# Shaping a minibinder against a HicB family protein

The starting design was an 86-residue minibinder with two helices lying against a HicB family protein from Eubacteriales. All structures and effects on binding were computed, not measured.

Target: MKYVYPVIFTQTADCVLVDVPVLDIQTEGTDMADAISMARDSIGLKGITLEDQGLEIPKPTKDIKKESNFSSEGDSLVSFVDIDFSDYRRMIDNRTVRKNVTLPSWLNYKAEQANVNFSKILQDGLISYLGLEQHH

Starting design: QKSPSSNSYLFQIFLQFLKIAAETSNPEVQERAIELMERVLSRSDSESVSIILEALKRLVDESDDERFETVFKILKNRFEEALAKQ

The two are predicted to dock like this:
Amino acid sequence: MKYVYPVIFTQTADCVLVDVPVLDIQTEGTDMADAISMARDSIGLKGITLEDQGLEIPKPTKDIKKESNFSSEGDSLVSFVDIDFSDYRRMIDNRTVRKNVTLPSWLNYKAEQANVNFSKILQDGLISYLGLEQHH
Amino acid sequence: QKSPSSNSYLFQIFLQFLKIAAETSNPEVQERAIELMERVLSRSDSESVSIILEALKRLVDESDDERFETVFKILKNRFEEALAKQ
């Protein structure tokens, strides 16, 4: 399920405050980029929590509020944050799975002589190949 | 250099994540909520952190709910470990 929520960002002297009125979410980031990330995380987390409780995720409203509970804290702007709740659920899933793999006999022999951790090497290799070093 | 007004909205931010972490049956949701709270704590000065943690502890104690107490202890322990590494 992919949604686009209106988000109110309020720049203060030392952070960017986040207000997502449709979902009753408040959070903050150190700058705008971090605030967008925190907003997406909070939206994803709130949404899948409601789903797990058997409730519907509130849909984005057509009416965009310009005022936030934080409007007295600084200058505000309204923007939009997209979220795919299925992708968010997968992103936070840290459970391990088992995979059966095969190796050339000569490579397995050398790896065993070096006493390598096969799971660690595989995970590091996948993270590097997929460009995911910053997501964990 | 957080102002005193920062503490009031920080408390509201932590309260909503604490509730999610305590009430969820999904351990991945719980872990992520705690991580988000920890990120906000790590950016705050030690006085603000102490004020927020004390306020949260009072609310947790008043709730008389072991789920909230468990999550609060996890959060406090992780923050204290993070400070020790600085």

On the binder's first helix, Tyr9, Ile13 and Gln16 met the target's strands, while Phe17 and Ile20 reached target Leu45 on a helix. From the binder's second helix, Val29 and Leu36 rested on that target helix, and Arg32 and Arg39 formed salt bridges with target Asp41.

## E31D+S44R

The predicted outcome of E31D+S44R was a gain in binding. In a binder loop, Ser44 had lacked a stable partner, whereas Arg44 formed a salt bridge with target Glu28. Binder Asp31 only grazed target Asn94, so the new charge pair seemed the likelier contributor, though neither change was tested alone. Both were kept.

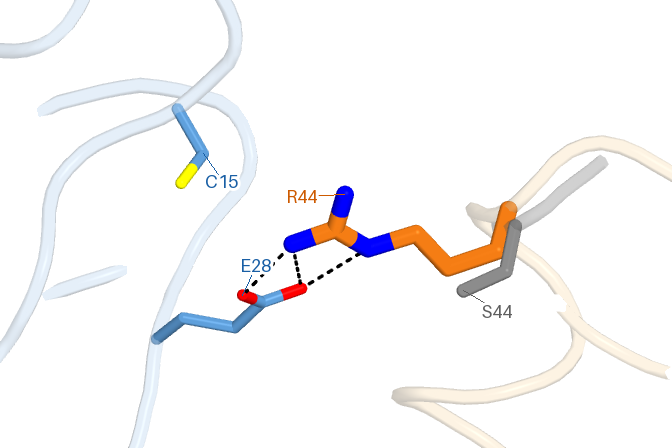
S44R near target Cys15 and Glu28, with the old side chain gray, the new one orange and target residues blue. In every panel, a dashed line is a polar contact in that particular model; a bond that most other predictions lack is treated as absent in the text.

## K2R+I20K

Versus the best design so far, K2R+I20K was predicted to bind far worse. Binder Ile20 had rested against target Lys46 and Thr49, and lysine there probably brought repulsion from target Lys46. Binder position 2 made no lasting contact with either side chain, but a contribution could not be excluded. The pair was dropped.

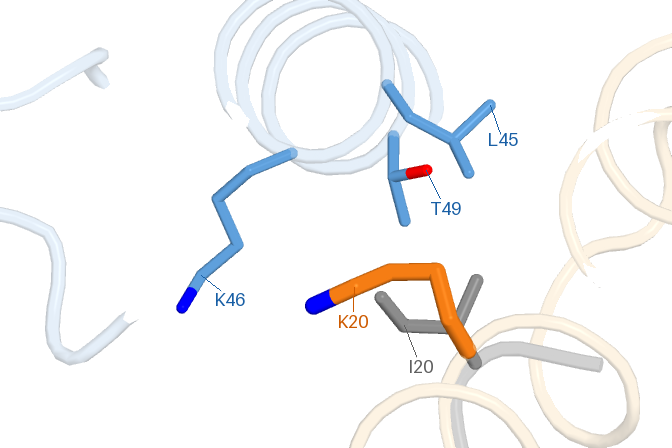
I20K beside target Leu45, Lys46 and Thr49.

## R32T

R32T was expected to leave binding about unchanged. The short threonine still touched target Leu45 but lost the salt bridge to target Asp41 and the reach to target Met91 and Ile92. New salt bridges from binder Asp31 and Glu35 to target Arg95 may have compensated. The binder kept Arg32.

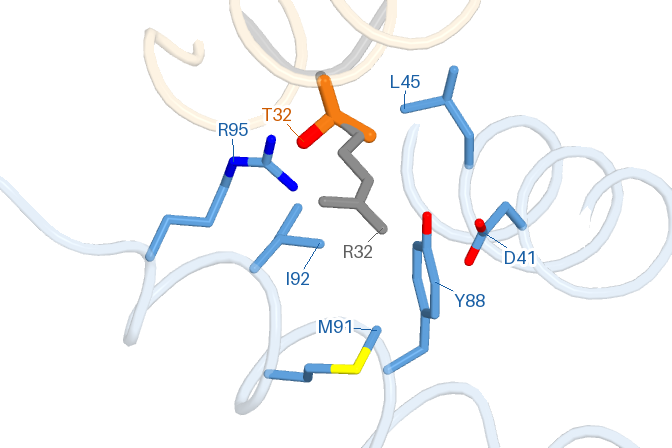
R32T among target Asp41, Leu45, Met91, Ile92 and Arg95.

## I13V+R39Q

Under I13V+R39Q, modelled binding was worse. The binder's smaller Val13 no longer reached target Glu28, and its neutral Gln39 gave up the salt bridge to target Asp41. Either loss could have mattered, and neither change was retained.

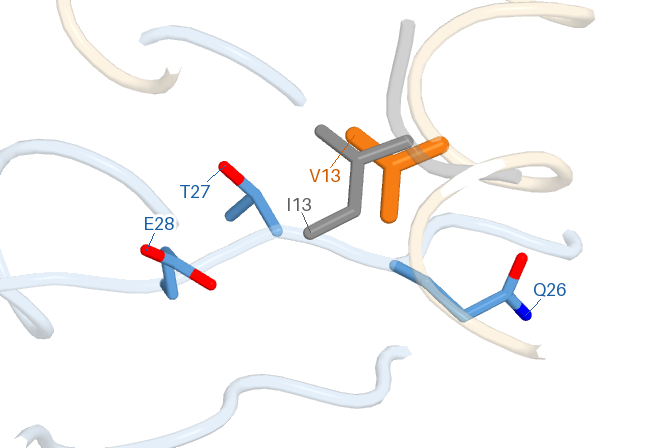
I13V against target Gln26, Thr27 and Glu28.

## K2R+V29M

The computed outcome of K2R+V29M was a large loss of binding. Like valine, binder Met29 touched target Leu45 and Ile48, and it also reached target Ile92, so the contacts offered no clear explanation. The longer side chain may have fitted poorly, but K2R, again without a stable contact, had now featured in two large losses. Both changes were discarded.

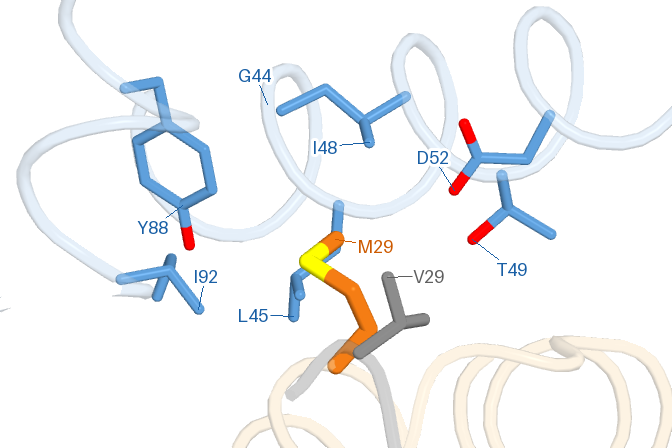
V29M near target Leu45, Ile48 and Ile92.

## L10A+N26G

Against the best design so far, L10A+N26G was predicted to bind about equally well. Alanine removed the first helix's glancing contact from Leu10 to target Glu28, and glycine removed a binder loop's hydrogen bond to target Asp52. Neither interaction appeared essential, and the mutant was not adopted.

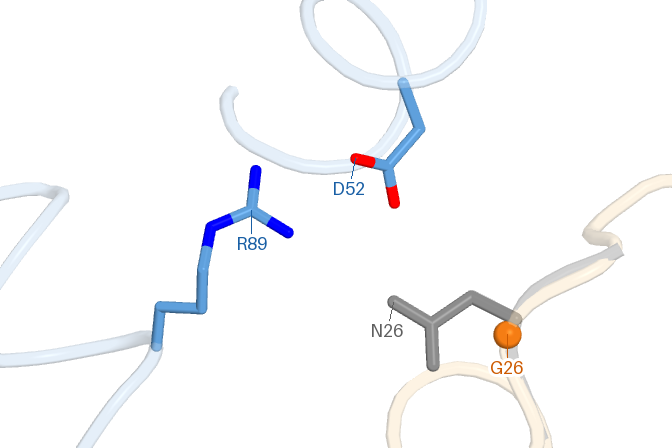
N26G near target Asp52 and Arg89.

## L10I+A33V+R39D

The prediction was that L10I+A33V+R39D weakened binding. Binder Ile10 still only brushed target Glu28, while binder Val33 made fuller contact with target Leu45. Binder Asp39 lost the salt bridge to target Asp41 and put a negative charge near target Asp34, plausibly the main cost. None was carried forward.

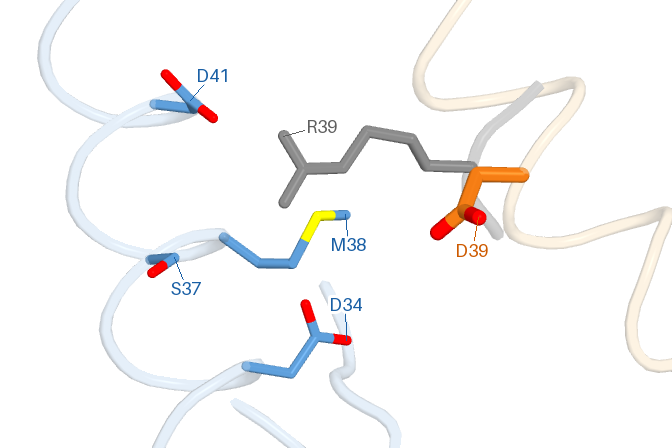
R39D facing target Asp34, Ser37, Met38 and Asp41.

## Y9A+E23D+V40I

With Y9A+E23D+V40I, predicted binding was better. Binder Ala9 still touched target Leu17 and Phe70 without the bulky ring, binder Ile40 added a hydrophobic contact with target Met38, and binder Asp23 skimmed target Gln53.

Lys2, in the binder's N-terminal loop, now settled against target Gln11, Thr12 and Ala13, perhaps because alanine left room. The gain came even though binder Arg39 lost its salt bridge. No change could be credited separately, and all three were kept.

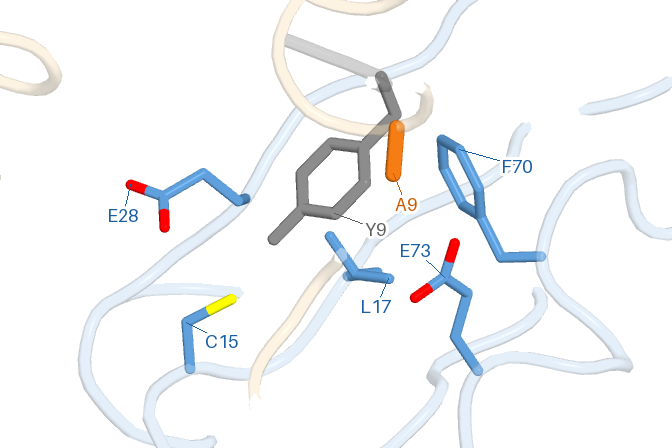
Y9A near target Leu17, Phe70 and Glu73.

## P4F+E28A+R44S

The modelled result of P4F+E28A+R44S was a loss of binding. Binder Phe4 lost proline's contact with target Ala13, and binder Ser44 lost salt bridges to target Asp14 and Glu28. On the binder's second helix, Ala28 escaped the like charge of target Asp93 but surrendered a hydrogen bond to the backbone of target Asn94. Any of these could have contributed, and the mutant was set aside.

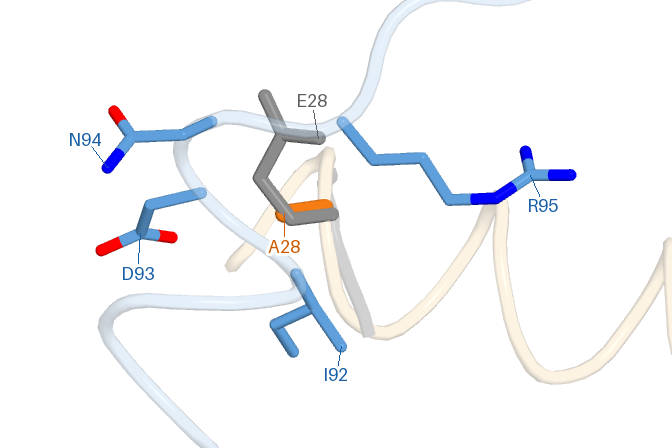
E28A beside target Ile92, Asp93, Asn94 and Arg95.

## S3M+S6N

Compared with the best design so far, S3M+S6N was computed to bind worse. Binder Ser3 had shared a backbone hydrogen bond with target Ala13, and binder Ser6 had hydrogen-bonded to target Glu73. Neither replacement held a contact, and binder Lys2 also let go, suggesting that the loop docked as a unit. The serines stayed.

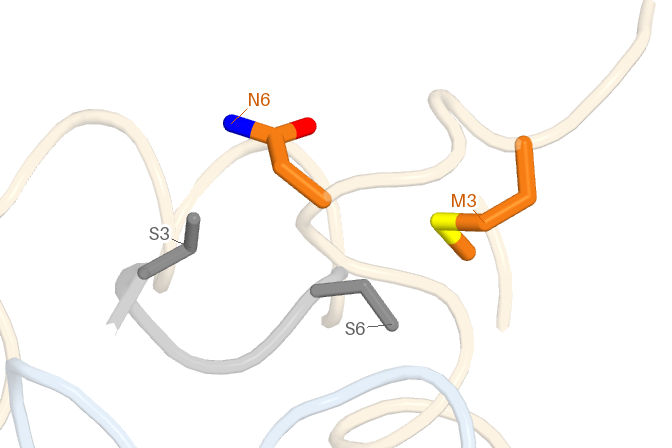
S3M+S6N, with the old binder laid onto the new pose and no target residue close enough to draw.

## P4F

P4F alone was expected to weaken binding. Binder Phe4 again lost proline's contact with target Ala13, and binder Lys2 came away too. Proline restricts the backbone and may have held the loop in a shape suited to the target. It was retained.

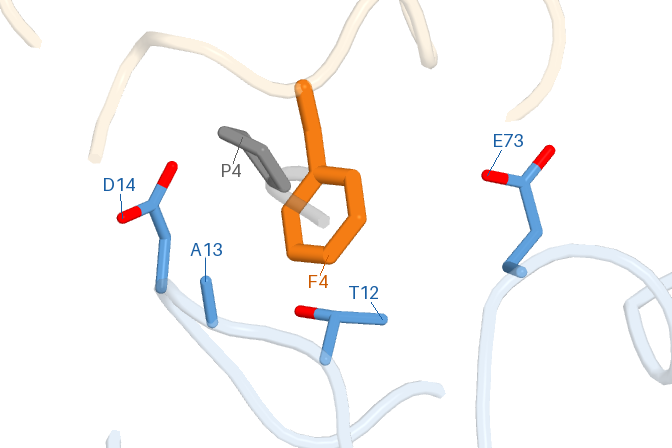
P4F near target Thr12, Ala13, Asp14 and Glu73.

## S3N+Q16T+I40V

Under S3N+Q16T+I40V, predicted binding was essentially unaffected. Binder Asn3 preserved the backbone hydrogen bond with target Ala13. Binder Thr16 still hydrogen-bonded to target Gln26 and added contact with target Ile25, possibly offsetting the contact with target Met38 that binder Val40 lost. These changes were not taken up.

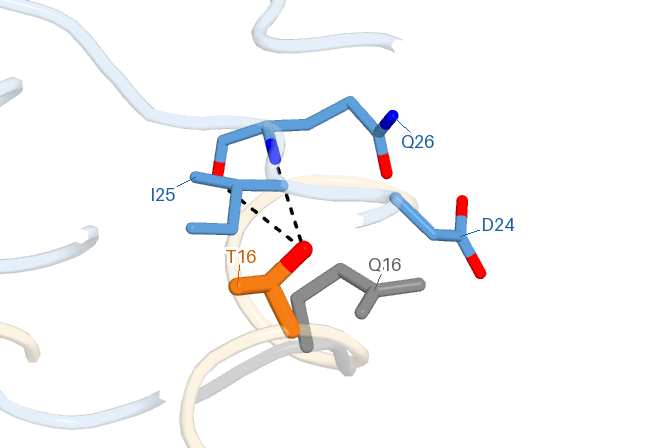
Q16T alongside target Asp24, Ile25 and Gln26.

## S5G+E28Q+I40F

The predicted outcome of S5G+E28Q+I40F was a large loss of binding. Binder Ser5 had hydrogen-bonded to target Asp14 and nestled against target Thr12 and Leu17. Flexible glycine kept none of this, and binder Lys2 detached. Binder Gln28 lost the hydrogen bond to target Asn94, while binder Phe40 kept isoleucine's partners. A loosened loop was one plausible cause, and all three changes were rejected.

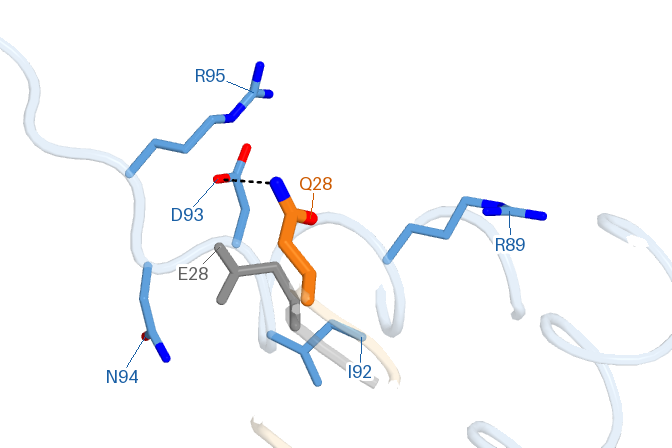
E28Q near target Ile92, Asp93 and Asn94.

## A9L+F17A

Versus the best design so far, A9L+F17A was modelled as binding far worse. Binder Leu9 exchanged target Leu17 for target Glu73, and binder Lys2 lost its contacts, consistent with bulk at position 9 displacing the loop. Binder Ala17 also lost the ring's contact with target Thr27. The two effects could not be separated, and neither change was kept.

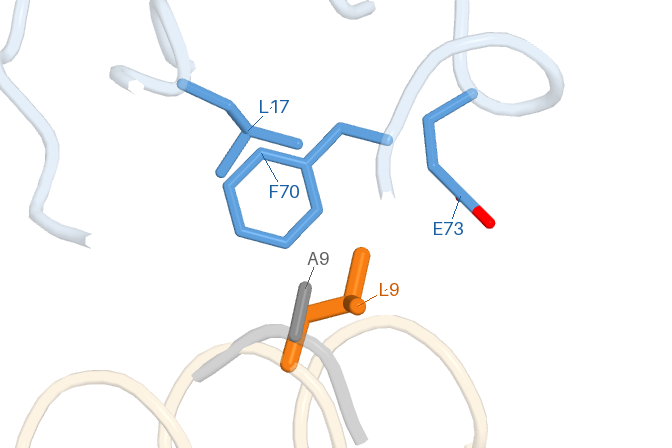
A9L among target Leu17, Phe70 and Glu73.

## V29L+R44V

The expectation for V29L+R44V was weaker binding. Binder Leu29 extended to target Ile92, as methionine had, while binder Val44 could not form the salt bridges to target Asp14 and Glu28. Binder Lys2 also disengaged. The lost charge pairs offered a likely explanation, though leucine may have contributed. Both changes were dropped.

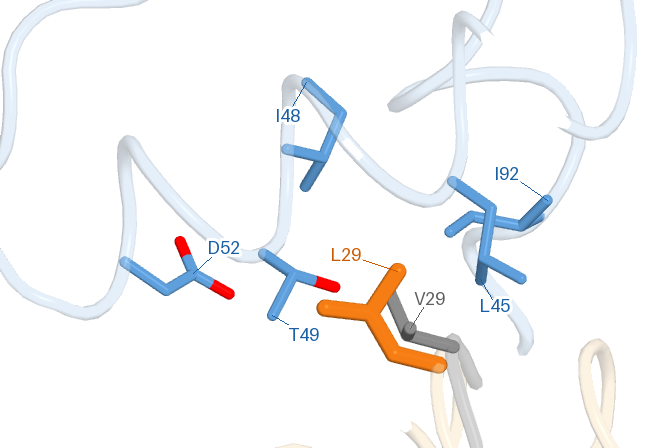
V29L near target Leu45, Ile48 and Ile92.

## V29I

Under V29I, computed binding was better. Binder Ile29 kept valine's partners, target Leu45 and Ile48. Isoleucine shares valine's branching near the backbone and adds a carbon, which probably filled this hydrophobic site more snugly. Binder Phe17 also regained contact with target Ser42 and Leu45, and binder Asn26 hydrogen-bonded to target Asp52. The change was kept.

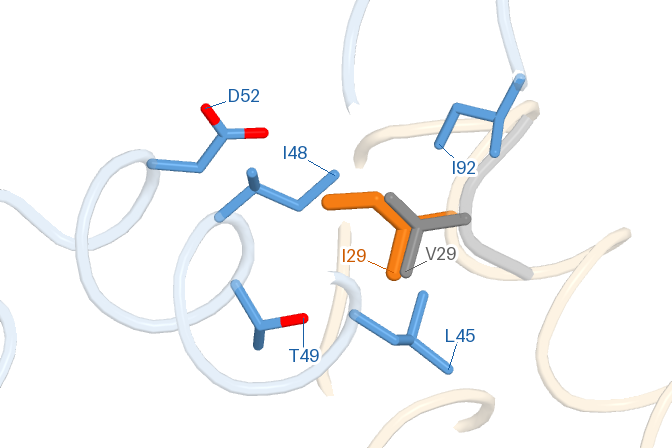
V29I with target Leu45, Ile48, Thr49, Asp52 and Ile92.

## The final design

The best design overall carried Y9A+E23D+V29I+E31D+V40I+S44R. It was predicted to bind far better than the start, with a confidently modelled interface.

Final design: QKSPSSNSALFQIFLQFLKIAADTSNPEIQDRAIELMERILSRRDSESVSIILEALKRLVDESDDERFETVFKILKNRFEEALAKQ

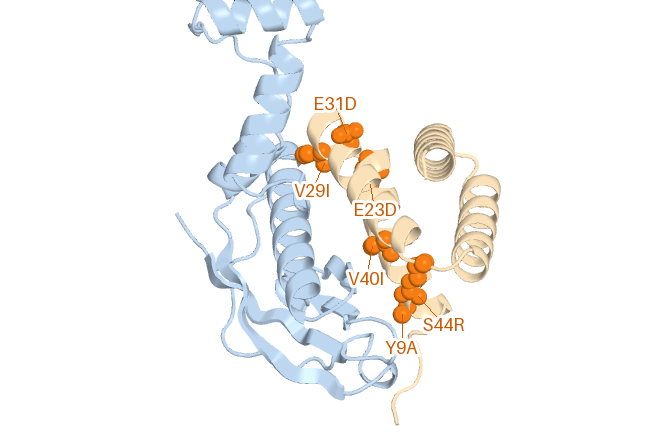
The final complex, with the target pale blue, the binder pale orange and side chains that differ from the start as orange spheres.

## What this target wanted from a binder

The predictions favored hydrophobic side chains along the target helix bearing Met38, Leu45 and Ile48, supplied by binder Phe17, Ile20, Ile29, Leu36 and Ile40. Only Ile29 was shown to improve predicted binding by itself. Along the target's strands, they favored isoleucine at binder position 13, a hydrogen-bonding residue at 16, and arginine at 44 to pair with target Glu28 and nearby Asp14.

They also favored a docked N-terminal loop on the binder, with Lys2, serine or asparagine at 3, Pro4, Ser5 and Ser6, followed by a small residue at 9. The binder's Arg32 salt bridge and Asn26 hydrogen bond appeared more dispensable.

The clearest thing to avoid was phenylalanine in place of binder Pro4. Mutants with several changes also argued, less directly, against a positive charge at binder position 20, glutamine or aspartate at 39, methionine or leucine at 29, arginine at 2, and removing the ring at 17 or the charge at 44.